User: The target is a TetR family transcriptional regulator from Geomicrobium.

Target sequence: MRNEEKNTRIFEATTRVINELGINQFTLDKVAERAGVSKGGLLYRFPSKERLLKGWSHYVLALFTTLVEEEEEKSNSFATAYLQATLRSLESAEMKTFMTVSGYQAEEQFYEGWKEFYAQTIVKMQEETSPELASIIQLTCDGLWLQDAFQFESSSRAQAKKLVSYLQKLATSDSGSPK

Starting minibinder: SLLDFDESKVNENFDIDDAWKMGDELVEEAKKVGPSAFREAFEGFQYLLDKAEENYEKREKKKKQ

Predicted complex (target, then binder):
């Protein structure tokens, strides 16, 4: 009970602080203040900015994989679940914030979970569809996250829904026959 | 559960360095299992952080006695 709330408050505050101040102005003091936790309690769990960001990266990944699992309960297609989870994740301040800081982090450990998640996800989609369609789906989802994070006009929610619907049809049609 | 860890290692001496080390081990195990294992690795890590802090708080209370 207590533990669920504390970690969530810290990671939600991390998202807010980075969104409001940018990654370069982000501090543990500001996170503790926004999370409503003591600085000592925060520092014990996350003794450095790098450790907090590593944990936060895994938190964002866990949020996304939860959406994928929820969508898998509704569908027999992993590709469909991934596309629907992506569409739902566009509501997420965490995903937007993660996209805006990605590429600015020098620490390889920040990306480790996501790199492995992508590698496993592509294999599952290749087995369900094809190497080409799996790549198209993954790149499209990355592009949707990127366009939403930077608020490009082409990132409209209606357009994202249409694109996801199209790719779902391709992934579950006979053109995606297993090989 | 797709992942497990030896909860007997989470004793009264378990600290934050132990929590991070075991958290990294959970992520390494998730690499061998599949996409949903990363959620379980994160949930396990959250549990380990909580246990390490509980132990820390108990030690701090003893110092005040």

Reply: All structures and effects on binding discussed here are a prediction model's best guesses, and none has been measured.

User: The first mutant pairs Asp15Met with Asp24Glu. In the starting binder, our baseline, Asp15 grazes the target's Tyr44 and Asp24 forms a salt bridge with its Lys54. What happens?

Reply: Predicted binding is greatly reduced, and the binder cannot be placed reliably. Glutamate keeps the charge but may be too long for the bridge, though Met15 could equally be responsible.

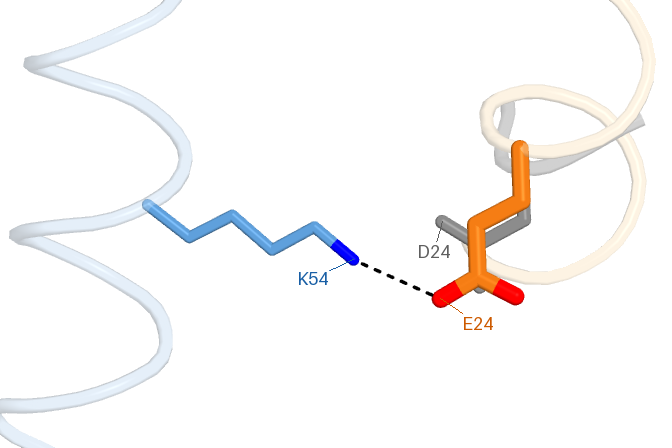
Asp24Glu beside the target's Lys54, with the old side chain gray, the new one orange and target residues blue. Only one of the repeated predictions is pictured each time, with dashes for its possible hydrogen bonds; a bond that most other predictions lack is treated as absent in the text.

User: What about Glu53Tyr with Glu54Phe? Glu53 forms salt bridges with the target's Lys6 and Arg45 and leans on Tyr44, while Glu54 has no lasting contact.

Reply: This pair is predicted to bind much worse, with no trustworthy arrangement of the complex. Removing an acid from between basic residues is a plausible cause, but the mutations are not separated.

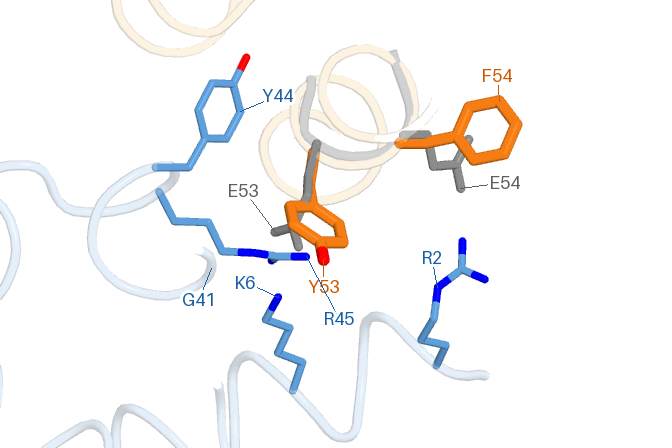
Glu53Tyr and Glu54Phe laid onto the baseline's pose, near the target's Lys6, Tyr44 and Arg45.

User: Asp50, on the binder's second helix, touches the target's Asn3 and pairs with its Arg45. How does Asp50Glu fare?

Reply: It brings a large predicted loss. Glu50 hydrogen-bonds to Asn3 but loses the Arg45 salt bridge, and the binder's distant Lys31 parts from the target's Glu112. The longer side chain may put the charge out of position, although that hardly explains the size of the drop.

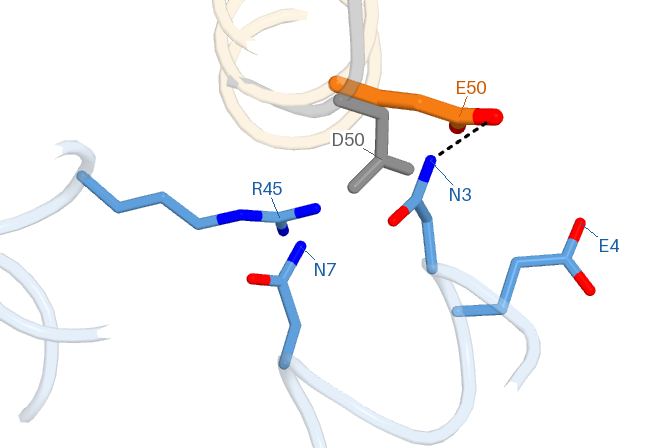
Asp50Glu among the target's Asn3, Asn7 and Arg45.

User: Ile16, on the first helix, rests against the target's Tyr44 and Arg45, and its backbone hydrogen-bonds to Tyr44. What does Ile16Met do?

Reply: It is predicted to impair binding. Methionine reaches the same residues, but the backbone hydrogen bond disappears. Isoleucine's compact, branched shape may hold the backbone at a better distance.

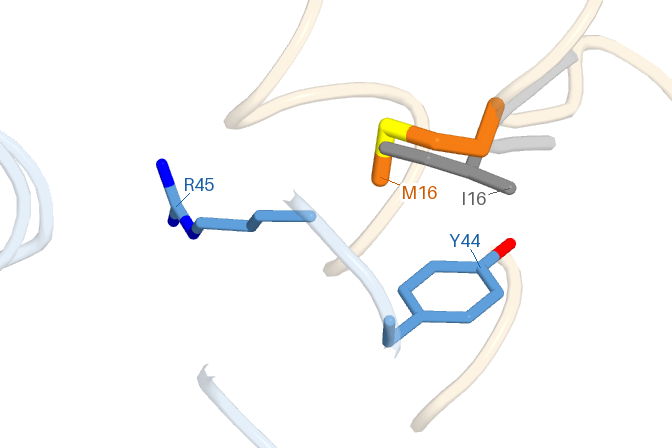
Ile16Met next to the target's Tyr44 and Arg45.

User: And Phe38Leu? The binder's Phe38 sits among the target's Leu61, Glu116, Phe117 and Gln120.

Reply: The mutant ranks far lower, and its position on the target becomes uncertain. Leucine is still hydrophobic, but probably cannot fill the space as the larger, flat ring does.

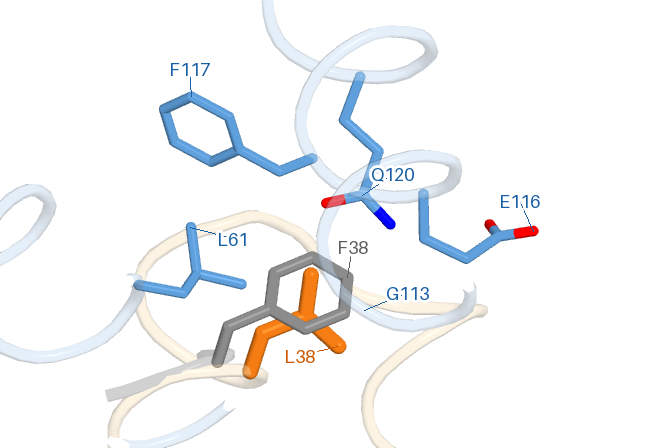
Phe38Leu surrounded by the target's Leu61, Glu116, Phe117 and Gln120.

User: Glu54Lys reverses the charge of a binder residue with no consistent target contact. Does that matter?

Reply: Predicted binding is reduced. Lys54 finds no regular partner either, so the contacts do not explain the result. Extra positive charge may be unwelcome near the target's basic residues.

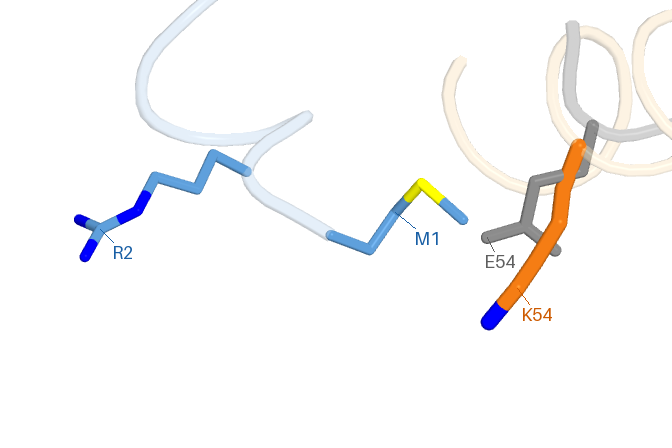
Glu54Lys near the target's Met1 and Arg2.

User: Phe42, on the second helix, nestles against the target's Phe11, His58, Tyr59 and Ala62. What comes of Phe42Val?

Reply: It is predicted to bind worse. Valine keeps His58 and Ala62 but falls short of Phe11 and Tyr59, and the binder's Ile16, Trp20 and Phe38 also lose some contact. The ring likely fills this aromatic pocket and helps seat both helices.

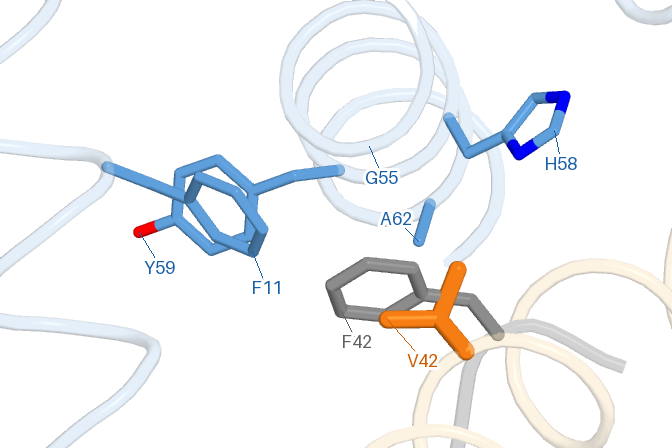
Phe42Val facing the target's Phe11, His58, Tyr59 and Ala62.

User: Next is Leu49Glu with Tyr56Phe. Leu49 lies against the target's Phe46, and Tyr56 against its Tyr44.

Reply: The result is a predicted loss. Phe56 stays with Tyr44, while Glu49 leaves Phe46 to touch Arg45 and hydrogen-bond to Asn7. The binder's Trp20 also loses Phe46 and its hydrogen bond to the backbone of the target's Arg45. A charge may disrupt this hydrophobic cluster, but the missing hydroxyl at 56 could contribute too.

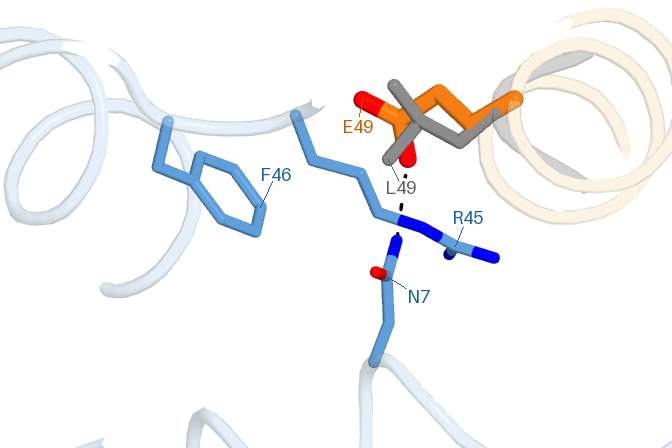
Leu49Glu with the target's Asn7, Arg45 and Phe46.

User: The binder's Arg39 runs along the target's Thr66 and Glu69, forming a salt bridge with the latter. How about Arg39Met?

Reply: It is predicted to impair binding severely, leaving no dependable model of the complex. Methionine offers a long side chain without the charge, which suggests that pairing with Glu69 matters.

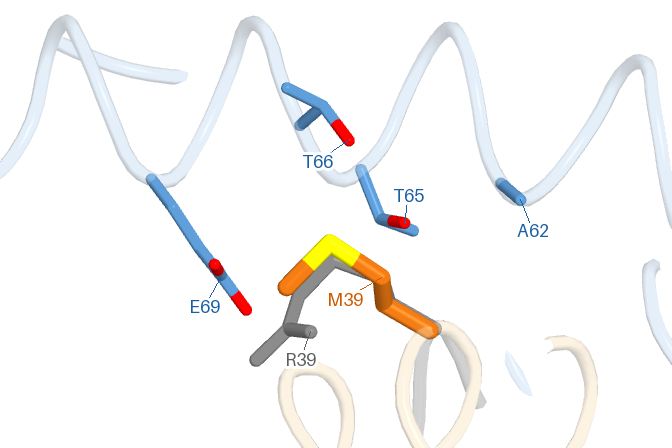
Arg39Met beside the target's Thr65, Thr66 and Glu69.

User: Suppose Ile16Trp comes with Asp50Gln. Ile16 contacts the target's Tyr44 and Arg45, and Asp50 its Asn3 and Arg45.

Reply: That mutant ranks lower. Trp16 keeps both neighbors but loses the backbone hydrogen bond to Tyr44, and neutral Gln50 touches Asn3 without bridging to Arg45. New hydrogen bonds from the binder's Gln46 and Tyr56 apparently do not compensate. Both losses echo the earlier single mutants, so either could be responsible.

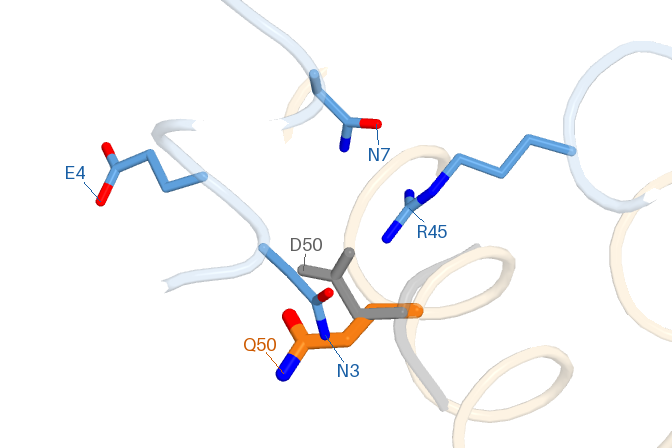
Asp50Gln near the target's Asn3, Asn7 and Arg45.

User: What of Trp20Asp with Phe42Thr? Trp20 meets the target's Phe46, Arg51 and Lys54 and hydrogen-bonds to the backbone of Arg45. Phe42 fills the pocket by the target's Phe11 and Tyr59.

Reply: Predicted binding falls sharply, and no convincing complex emerges. Small polar residues replace large aromatic ones, presumably stripping away much buried surface, though each mutation's share is unknown.

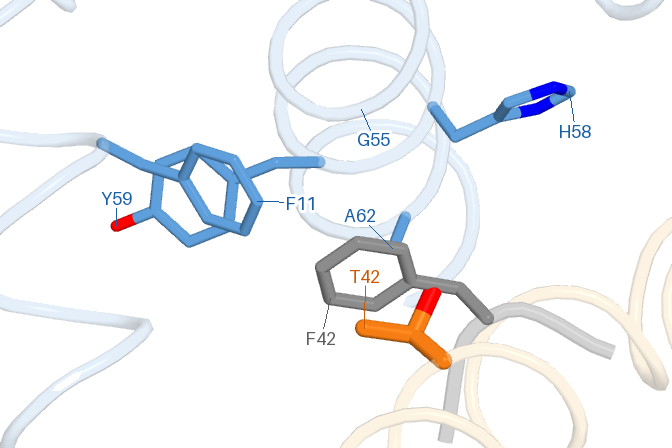
Phe42Thr opposite the target's Phe11, His58, Tyr59 and Ala62.

User: Lys32Arg and Val33Lys sit at the end of the first helix. Lys32 only brushes the target's Gln120, and Val33 has no regular partner. What is the outcome?

Reply: Together they are predicted to improve binding, and this mutant becomes the baseline. Neither gains a contact itself, but the binder's Ser36 now hydrogen-bonds to the target's Glu69, and Arg39 reaches its Thr65. The effect may be indirect, through the turn between the helices, and cannot be assigned to either mutation.

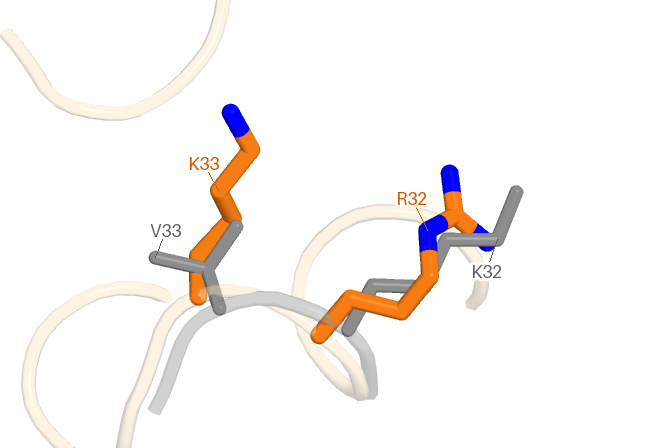
Lys32Arg and Val33Lys, with no target residue close enough to be drawn.

User: On that baseline, what does Phe38Tyr do? It adds a hydroxyl to the ring lying among the target's Leu61, Glu116, Phe117 and Gln120.

Reply: The predicted loss is large. Tyr38 keeps Leu61 and Glu116 but loses Phe117 and Gln120, and the binder's Ser36 gives up its new hydrogen bond. Taken with the leucine result, this suggests a pocket closely fitted to phenylalanine, with little room for a polar tip.

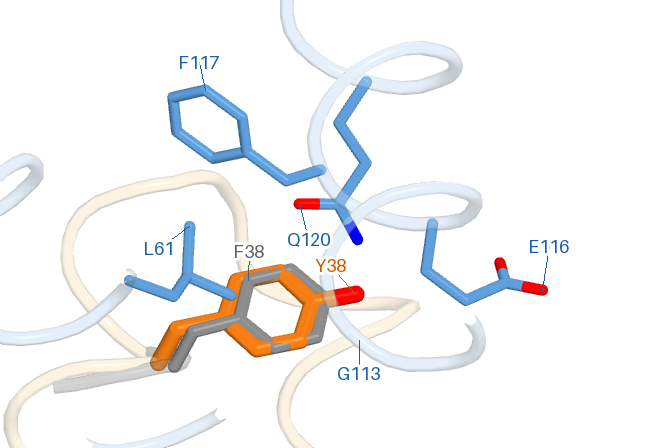
Phe38Tyr among the target's Leu61, Glu116, Phe117 and Gln120.

User: And Glu57Gln, farther along the second helix, where Glu57 makes no persistent contact with the target?

Reply: Predicted binding is essentially unchanged, so the baseline stays. Gln57 also remains clear of the target, and the charge here seems to matter little.

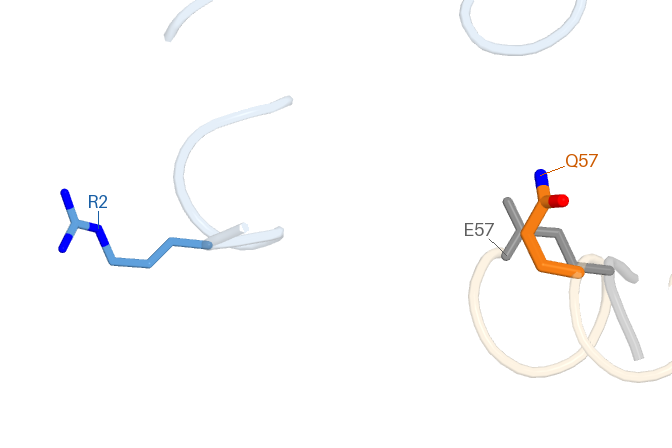
Glu57Gln near the target's Arg2.

User: How does Ile16Arg with Asp24Lys fare? Ile16 lies by the target's Tyr44 and Arg45, and Asp24 pairs with its Lys54.

Reply: It is predicted to bind far worse, with no reliable placement on the target. Each mutation sets a positive charge beside a basic target residue, and the Lys54 salt bridge becomes impossible. Repulsion at either site is a reasonable explanation.

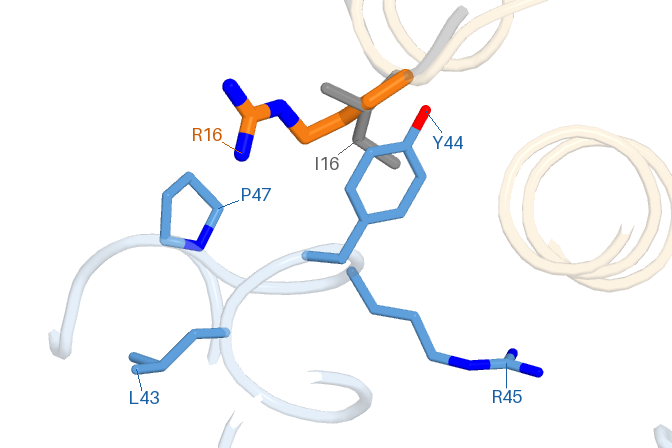
Ile16Arg alongside the target's Tyr44, Arg45 and Pro47.

User: Val27, on the first helix, touches the target's His58. What happens with Val27Tyr?

Reply: Predicted binding is improved, and Tyr27 joins the baseline. It also lies against His58, probably offering a broader surface than valine does. Elsewhere the binder's Pro35 gains the target's Phe78, while Arg39 loses Thr65 and Asp50 loses Asn3.

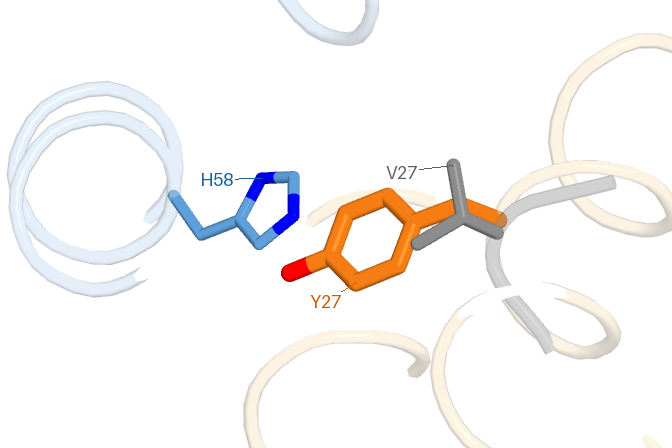
Val27Tyr beside the target's His58.

User: What about Gln46Met with Leu49Ile? Gln46 contacts the target's Asn7, and Leu49 its Phe46.

Reply: The pair gives a predicted gain and is carried forward. Met46 keeps Asn7 and reaches Phe11, while Ile49 keeps Phe46 and adds Arg45. The binder's Phe45 also meets the target's His58, and Asp50 hydrogen-bonds to Asn7. Fuller hydrophobic packing is the likely reason, though neither mutation can be credited alone.

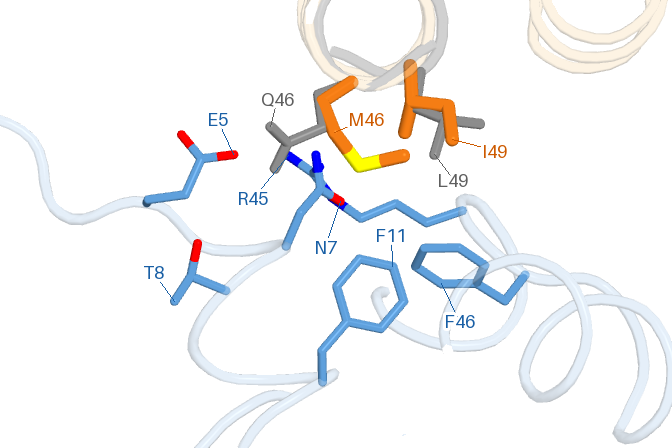
Gln46Met and Leu49Ile near the target's Asn7, Phe11, Arg45 and Phe46.

User: Which design is best overall?

Reply: This last baseline, carrying Val27Tyr, Lys32Arg, Val33Lys, Gln46Met and Leu49Ile. It is predicted to bind far better than the starting design, and its interface is modelled with confidence.

Final sequence: SLLDFDESKVNENFDIDDAWKMGDELYEEAKRKGPSAFREAFEGFMYLIDKAEENYEKREKKKKQ

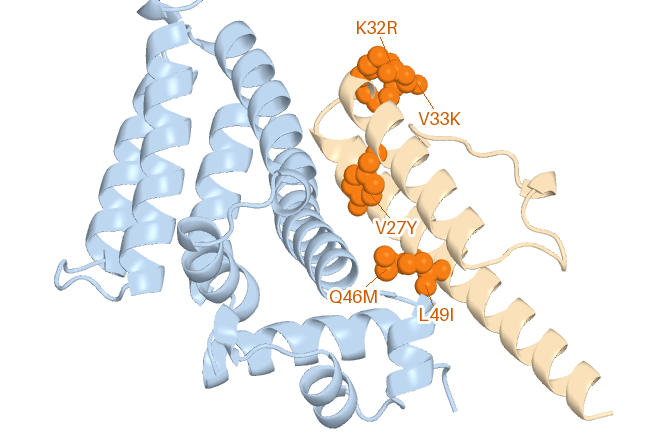
The whole final complex, with the target pale blue, the binder pale orange and the side chains that differ from the start as orange spheres.

User: So what does this target want from a binder?

Reply: The predictions favor an aromatic core, with phenylalanine at binder position 38 against the target's Leu61 and Phe117, and at 42 against its Phe11 and Tyr59. Tyrosine suits position 27, by the target's His58. Around the target's Tyr44, Arg45 and Phe46, they favor the binder's Ile16 and probably Trp20. Methionine at 46 and isoleucine at 49 help as a pair, as do arginine at 32 and lysine at 33.

Around that core, they favor matched charges: the binder's Arg39 for the target's Glu69, and the short Asp50 for its Arg45. The binder's Asp24, facing Lys54, and Glu53, facing Lys6 and Arg45, also look worth keeping, although they change only alongside other mutations.

The predictions argue against shrinking the core rings, adding a hydroxyl at 38, neutralizing 39, lengthening the side chain at 16 or 50, or putting lysine at 54. Less certainly, they disfavor a charge at 49 and positive residues at 16 or 24, opposite the target's own basic side chains.